The target is a DUF6894 domain-containing protein from Bosea sp. PAMC 26642, possibly just one domain of it.

Target sequence: MPRFFFTTHDSSSVDIDDEGLDFPNERAAKNAAQRALVDIADEHLPDGERADFKVEVENADHAKIYDASLRFEAREPGQTAEDNDRALDEAADRIAAALKGMR

The site spans a helical face, neighboring strands and loops, mixing hydrophobic side chains with many acidic ones. The binder is a nanobody, numbered sequentially along its chain, with binding loops CDR1, CDR2 and CDR3.

Starting nanobody: QVQLQESGGGLVQAGGSLRLSCAASGGTSSLKAVGWFRQAPGKEREFVAASVWSDDMPYYADSVRGRFTISRDNAKNTVYLEMNSLKPEDTAVYYCAAQRRFSIHIRRESAYDFWGQGTQVTVSS

The two are predicted to dock like this:
Amino acid sequence: MPRFFFTTHDSSSVDIDDEGLDFPNERAAKNAAQRALVDIADEHLPDGERADFKVEVENADHAKIYDASLRFEAREPGQTAEDNDRALDEAADRIAAALKGMR
Amino acid sequence: QVQLQESGGGLVQAGGSLRLSCAASGGTSSLKAVGWFRQAPGKEREFVAASVWSDDMPYYADSVRGRFTISRDNAKNTVYLEMNSLKPEDTAVYYCAAQRRFSIHIRRESAYDFWGQGTQVTVSS
């Protein structure tokens, strides 16, 4: 059975998979990645008002074959100014990155 | 709190079979996976097999694939490890471990929140 590697991202850390798991095919590995993503989110919510979770899947040749993510946002009434500041910071970062062509 | 109790260990001749049981109690509806680990004298504890509640496929260490079978009985809250074609190098204390929070890194000891006390398996030549 082919081996796949799962790198997981939560709100504070990245866990790189150096051992891998065997699946009969890519579809099975993708399904496992989706399940893992949901479980990561369940474990870490509601630790804040924003969170990003991601699972990346690589095959035995270390080629990325799948990438799945969840973005969580929660707002309380009256928090628009904080959301605007965050959005402006993200937009500024994106613009700077585009102008340089590299990060 | 989740409690795990292994049973079924013992002495068996090489080529023989044993079935280990891991009975879970104390809030078992929240479990995401059960794994088996083993520790031979003078060695580090190593992954053997795992059953994941959300997945239809069991997981095995390369050294036991084809010889060991993990299964579960949800009505009894029990996970089984059927060990066939046993070899002297399978001699170890076998531990059952459970995840309350799922981690895809099921081969790591750190991925498991609860542990049994272990059951001795000895395979003689």

All structures and binding effects here are computed, not measured. Each variant changes the running best nanobody and is compared with it.

Problem 1. In CDR3, isoleucine 106 rests against the target's Leu21. What does changing it to leucine do?

Solution. The calculation favors this variant, which becomes the running best. Leu106 keeps the contact, so its different branching may simply fit this hydrophobic spot better.

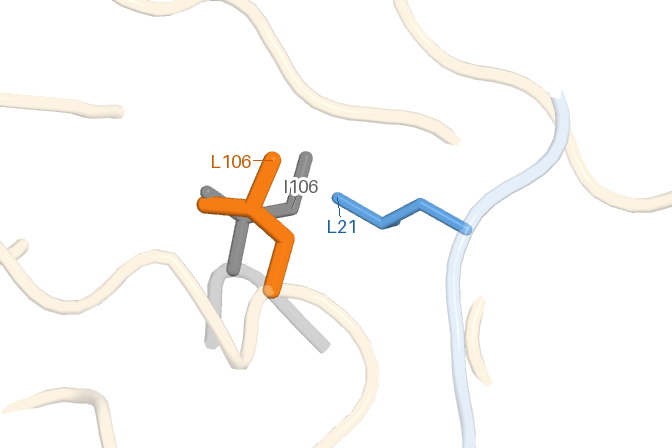
Isoleucine 106 to leucine beside the target's Leu21, with the old side chain gray, the new one orange and target residues blue. In every panel, a dashed line is a polar contact in that particular model; a bond that most other predictions lack is treated as absent in the text.

Problem 2. Tyrosine 59 in CDR2 lies against the target's Leu21 and Phe23. How does tyrosine 59 to leucine fare?

Solution. By the model, binding is far less likely, and no reliable pose emerges. Leucine is hydrophobic too, so the patch probably needs tyrosine's broad, flat ring.

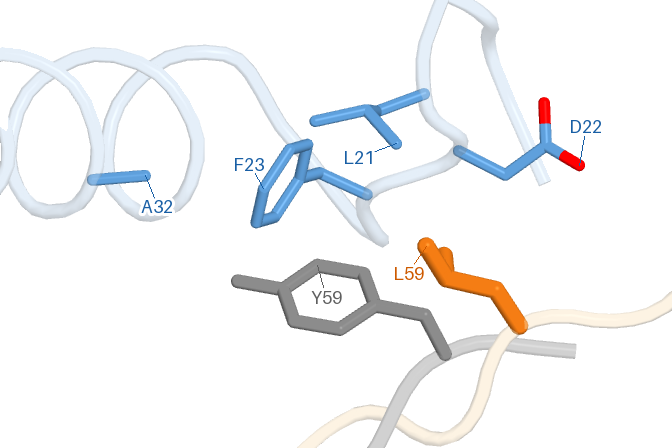
Tyrosine 59 to leucine, with target Leu21, Asp22, Phe23 and Ala32.

Problem 3. Take aspartate 55 to glutamate in CDR2, with arginine 101 to tyrosine and phenylalanine 102 to tyrosine in CDR3. The old residues meet the target's Arg35 (a salt bridge), Glu43, and Ala36 and Asp39, respectively. What follows?

Solution. The calculation sees little difference, and the running best stays. Each replacement keeps the same partners, and Glu55 preserves the salt bridge.

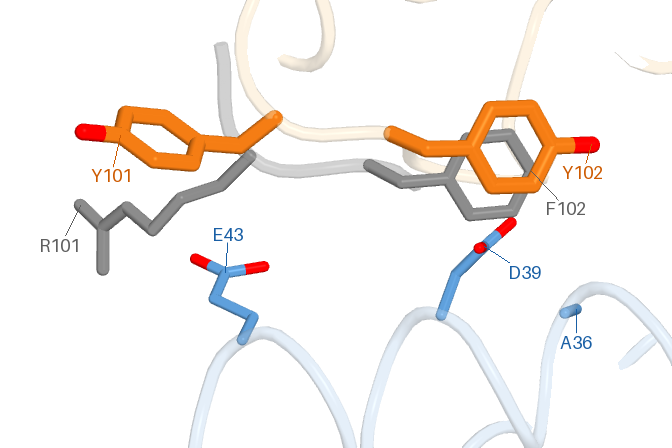
Phenylalanine 102 and arginine 101 each to tyrosine, with target Ala36, Asp39 and Glu43.

Problem 4. Leucine 31 in CDR1 has no lasting contact with the target. What about leucine 31 to isoleucine?

Solution. Binding is about as likely as before, by the model, and the change is not kept. Ile31 also stays clear of the target.

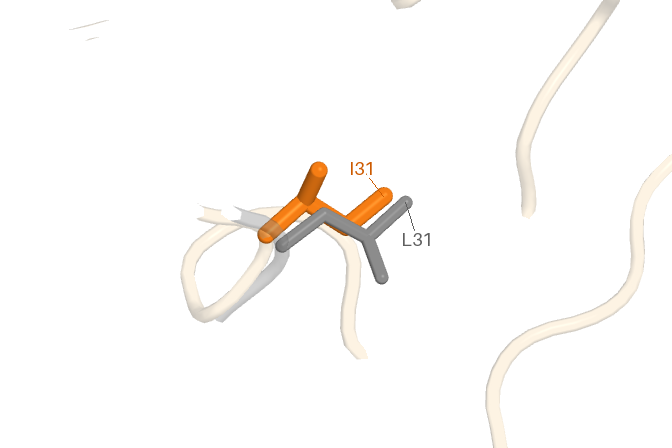
Leucine 31 to isoleucine, with no target residue near enough to draw.

Problem 5. Methionine 57 in CDR2 touches the target's Phe23 and Pro24, arginine 101 its Glu43, and isoleucine 104 in CDR3 its Phe6, Leu21 and Ala36. What if they become isoleucine, tyrosine and valine, respectively?

Solution. This variant is favored by the calculation, and all three changes carry forward. Ile57 keeps the same partners, Tyr101 spreads across the target's Asp39, Asp42 and Glu43, and Val104 sits against its Phe6 and Ala32. The binder's Lys32 gains a salt bridge to target Asp39, and its Phe102 reaches target Ala32. CDR3 may settle more snugly against the helix, but no single change can be credited.

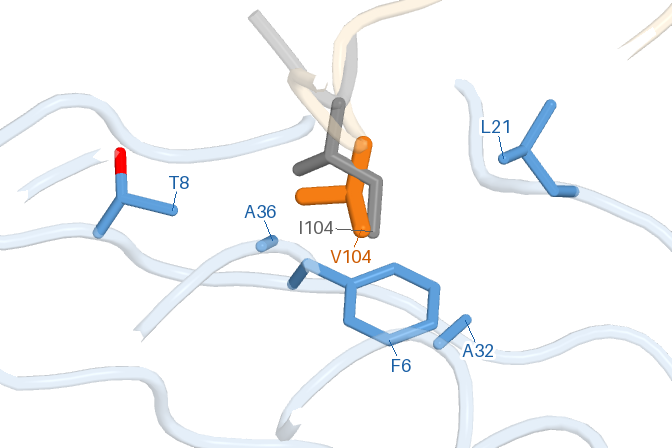
Isoleucine 104 to valine, with target Phe6, Thr8, Leu21, Ala32 and Ala36.

Problem 6. Serine 29 in CDR1 does not engage the target. What does serine 29 to phenylalanine bring?

Solution. The model rates it less likely to bind, so it is dropped. Phe29 finds no partner either, and the contacts do not explain the loss.

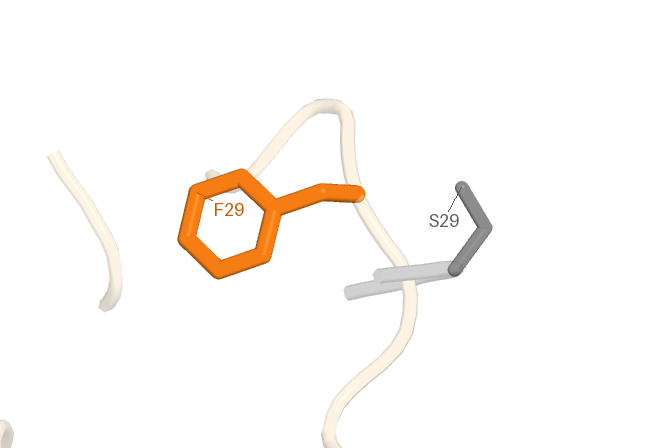
Serine 29 to phenylalanine, with no target residue within drawing range.

Problem 7. Consider serine 54 to aspartate in CDR2, with tyrosine 101 to histidine and arginine 107 to histidine in CDR3. Ser54 touches the target's Arg35, and Tyr101 its acidic helix face. Arg107 lies along its Glu19, near Arg3, and hydrogen-bonds to its Gly20 backbone. How does the variant fare?

Solution. It is strongly disfavored by the calculation, with no dependable placement. Histidine may be too short to replace Arg107's hydrogen bond, though any of the changes could be responsible.

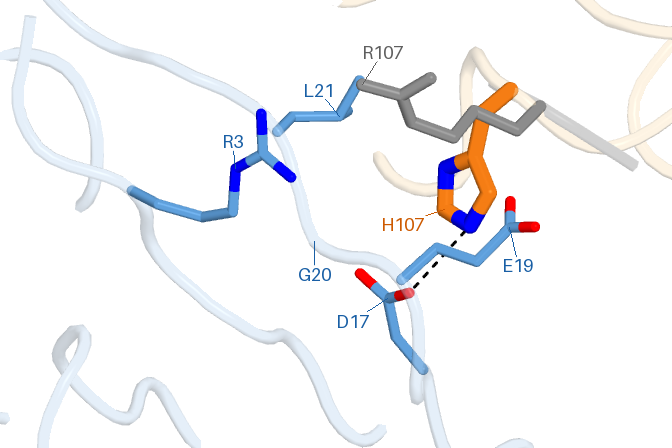
Arginine 107 to histidine, with target Arg3, Asp17, Glu19, Gly20 and Leu21.

Problem 8. Lysine 32 in CDR1 pairs with the target's Asp39, isoleucine 57 touches its Phe23 and Pro24, and phenylalanine 102 covers its Ala32, Arg35, Ala36 and Asp39. What if they become histidine, lysine and valine, respectively?

Solution. Binding becomes much less likely, by the model, and the pose shifts. His32 loses the salt bridge, Lys57 lands near the target's similarly charged Arg3, and Val102 moves to its Phe23. Removing a charge pair and hydrophobic bulk together plausibly unseats the binder.

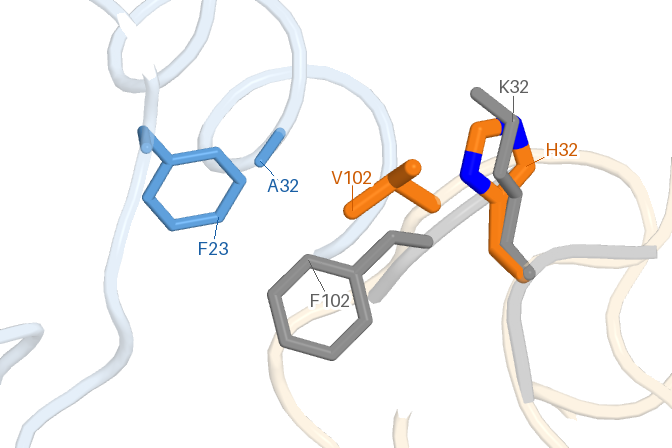
Phenylalanine 102 to valine and lysine 32 to histidine, with the old binder overlaid on the new pose near target Phe23 and Ala32.

Problem 9. Valine 104 sits against the target's Phe6 and Ala32, while arginine 107 holds its Glu19 and Gly20. What comes of valine 104 to tyrosine with arginine 107 to threonine?

Solution. The calculation heavily disfavors the pair and cannot place the binder with confidence. Tyrosine may crowd a space suited to valine, and threonine lacks arginine's reach and charge.

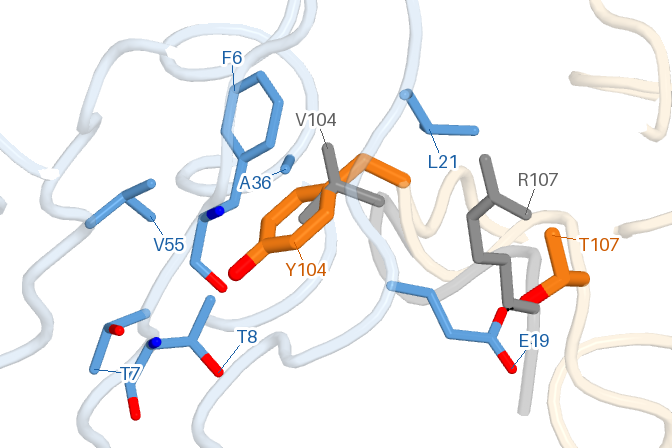
Valine 104 to tyrosine and arginine 107 to threonine, with target residues including Phe6, Glu19, Leu21 and Ala36.

Problem 10. Tyrosine 101 faces the target's Asp39, Asp42 and Glu43. Histidine 105 in CDR3 hydrogen-bonds to its Thr8 and touches Asp15 and Asp17. What about tyrosine 101 to glutamate with histidine 105 to arginine?

Solution. This variant is far less likely to bind, by the model, and its pose is unresolved. Glu101 would probably be repelled by the acidic helix, while arginine, despite a suitable charge, may not fit histidine's place.

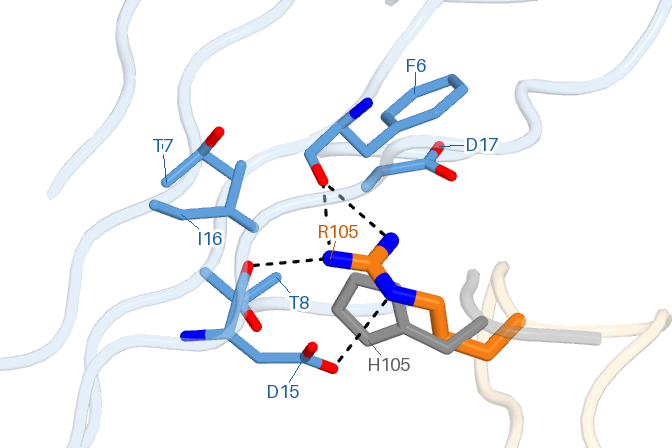
Histidine 105 to arginine, with target residues including Thr8, Asp15 and Asp17.

Problem 11. Serine 54 touches the target's Arg35, and phenylalanine 102 covers its helix from Ala32 to Asp39. How do serine 54 to valine and phenylalanine 102 to asparagine fare together?

Solution. They are strongly disfavored by the calculation. Val54 still meets target Arg35, but Asn102 retains only Asp39, backbone hydrogen bond included. The binder also loses touch with target Pro24 and Asp42. Losing the ring over the helix's alanines is a likely cause, though Val54 may contribute.

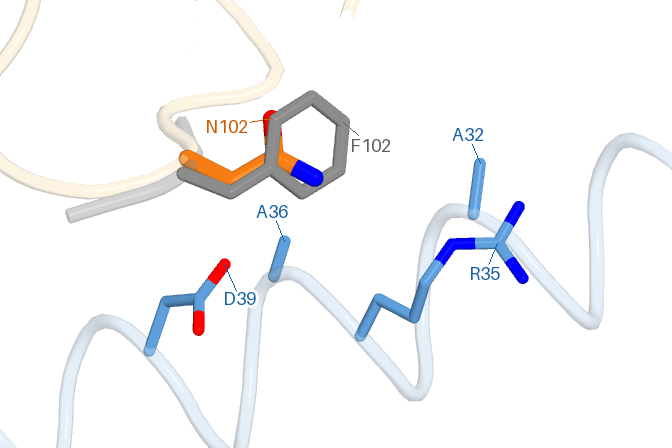
Phenylalanine 102 to asparagine, with target Ala32, Arg35, Ala36 and Asp39.

Problem 12. Serine 54 lies against the target's Arg35, and arginine 100 in CDR3 grazes its Asp39. What happens with serine 54 to alanine and arginine 100 to lysine?

Solution. The model finds binding more likely, and this becomes the running best. Both residues keep their partners, while Val104 gains target Ala36 and Tyr101 releases target Asp39. Alanine may suit the hydrocarbon stretch of Arg35, but its effect cannot be separated from lysine's.

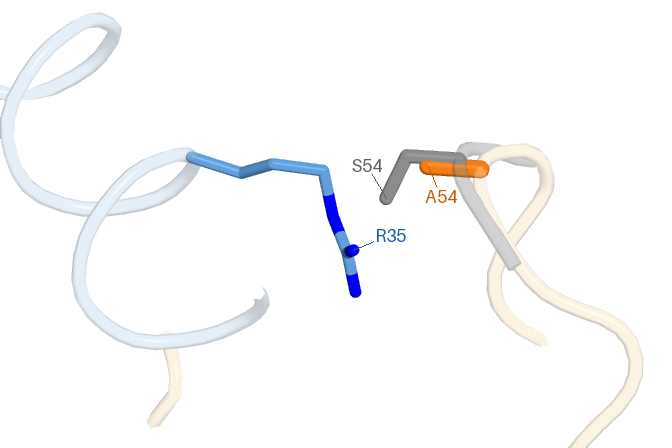
Serine 54 to alanine, beside target Arg35.

Problem 13. Take serine 29 to phenylalanine, with valine 52 to serine and proline 58 to threonine in CDR2. None of the old residues steadily touches the target. What results?

Solution. The calculation is roughly indifferent, and the running best stays. The replacements make no lasting contacts. Tyr101 regains target Asp39, while the Asp55 salt bridge and Ile57's contact with target Pro24 disappear. Phe29's earlier penalty is not evident in this combination.

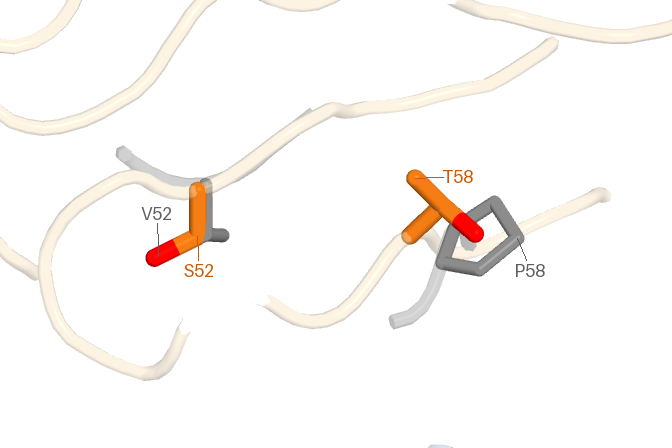
Valine 52 to serine and proline 58 to threonine, with no target residue close enough to show.

Problem 14. Arginine 108 in CDR3 forms a salt bridge with the target's Asp15 and a hydrogen bond to its Ile16 backbone. What does arginine 108 to glycine do?

Solution. By the model, binding is much less likely, with no trustworthy pose. Glycine removes the charged side chain and may loosen the loop, suggesting that Arg108 anchors CDR3 to this strand.

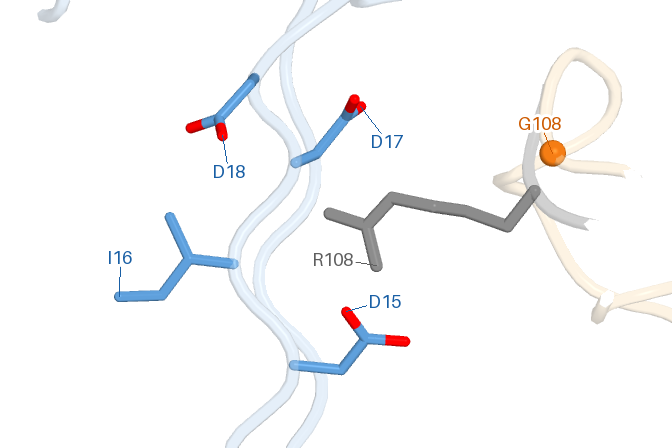
Arginine 108 to glycine, with target Asp15, Ile16, Asp17 and Asp18.

Problem 15. Consider aspartate 56 to glycine in CDR2, with glutamine 99 to methionine and glutamate 109 to proline in CDR3. None has a regular target partner. How does this variant compare?

Solution. The calculation disfavors it. The new residues also stay off the target, so contacts offer no explanation, though glycine and proline could alter the loops' shapes.

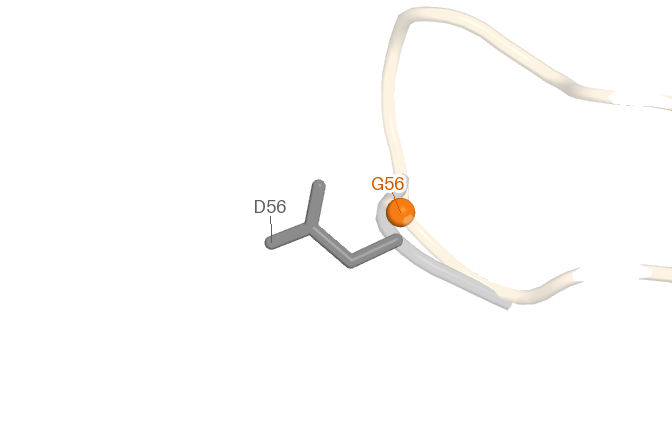
Aspartate 56 to glycine, with no target residue near enough to appear.

Problem 16. Tyrosine 59 touches the target's Leu21 and Phe23, and tyrosine 101 its Asp42 and Glu43. What about tyrosine 59 to histidine with tyrosine 101 to glutamine?

Solution. The variant is far less likely to bind, by the model. His59 keeps its partners and hydrogen-bonds to the target's Asp22 backbone. Gln101 bonds to the Asp39 backbone and keeps Glu43, while Phe102 loses target Ala32. The added hydrogen bonds apparently cannot replace the larger aromatic surfaces.

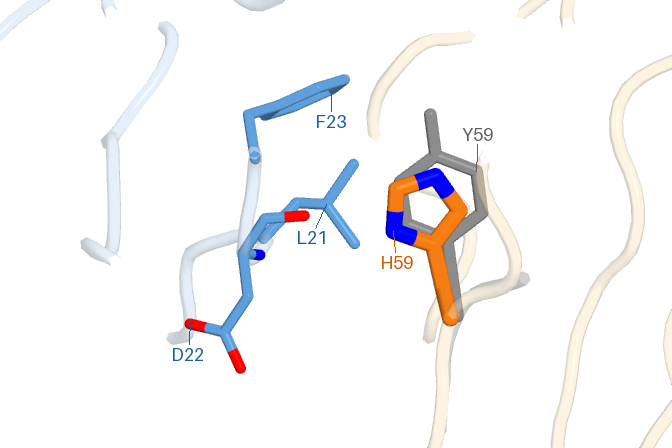
Tyrosine 59 to histidine, with target Leu21, Asp22 and Phe23.

The overall best is variant 12, carrying Ala54, Ile57, Lys100, Tyr101, Val104 and Leu106. The calculation strongly favors it over the start, with moderate confidence in its interface.

Final nanobody: QVQLQESGGGLVQAGGSLRLSCAASGGTSSLKAVGWFRQAPGKEREFVAASVWADDIPYYADSVRGRFTISRDNAKNTVYLEMNSLKPEDTAVYYCAAQKYFSVHLRRESAYDFWGQGTQVTVSS

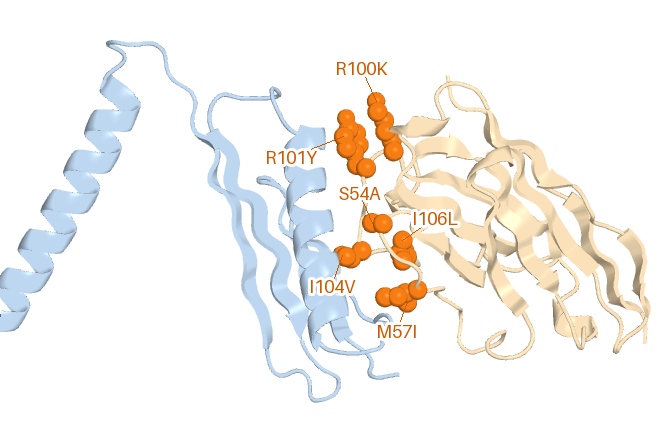
The final complex, with the target pale blue, the binder pale orange and side chains that differ from the start as orange spheres.

The predictions favor a well-fitted hydrophobic center: binder Tyr59 and Leu106 against target Leu21, with Tyr59 also reaching Phe23, and an aromatic ring at binder position 102 over the helix's alanines. Changes kept only in combination suggest small side chains at 54 and 104, a hydrophobic one at 57, and tyrosine at 101.

Around that center, the favored design complements the target's charges. Binder Arg108 pairs with target Asp15, Arg107 with Glu19, Lys32 with Asp39, and Asp55 with Arg35, while binder His105 hydrogen-bonds to target Thr8. The clearest predicted losses come from replacing Tyr59 with leucine or Arg108 with glycine. Combined changes also caution against removing the ring at 102, enlarging 104, shortening 107 or placing an acid at 101, and changes away from the interface bring no predicted gain.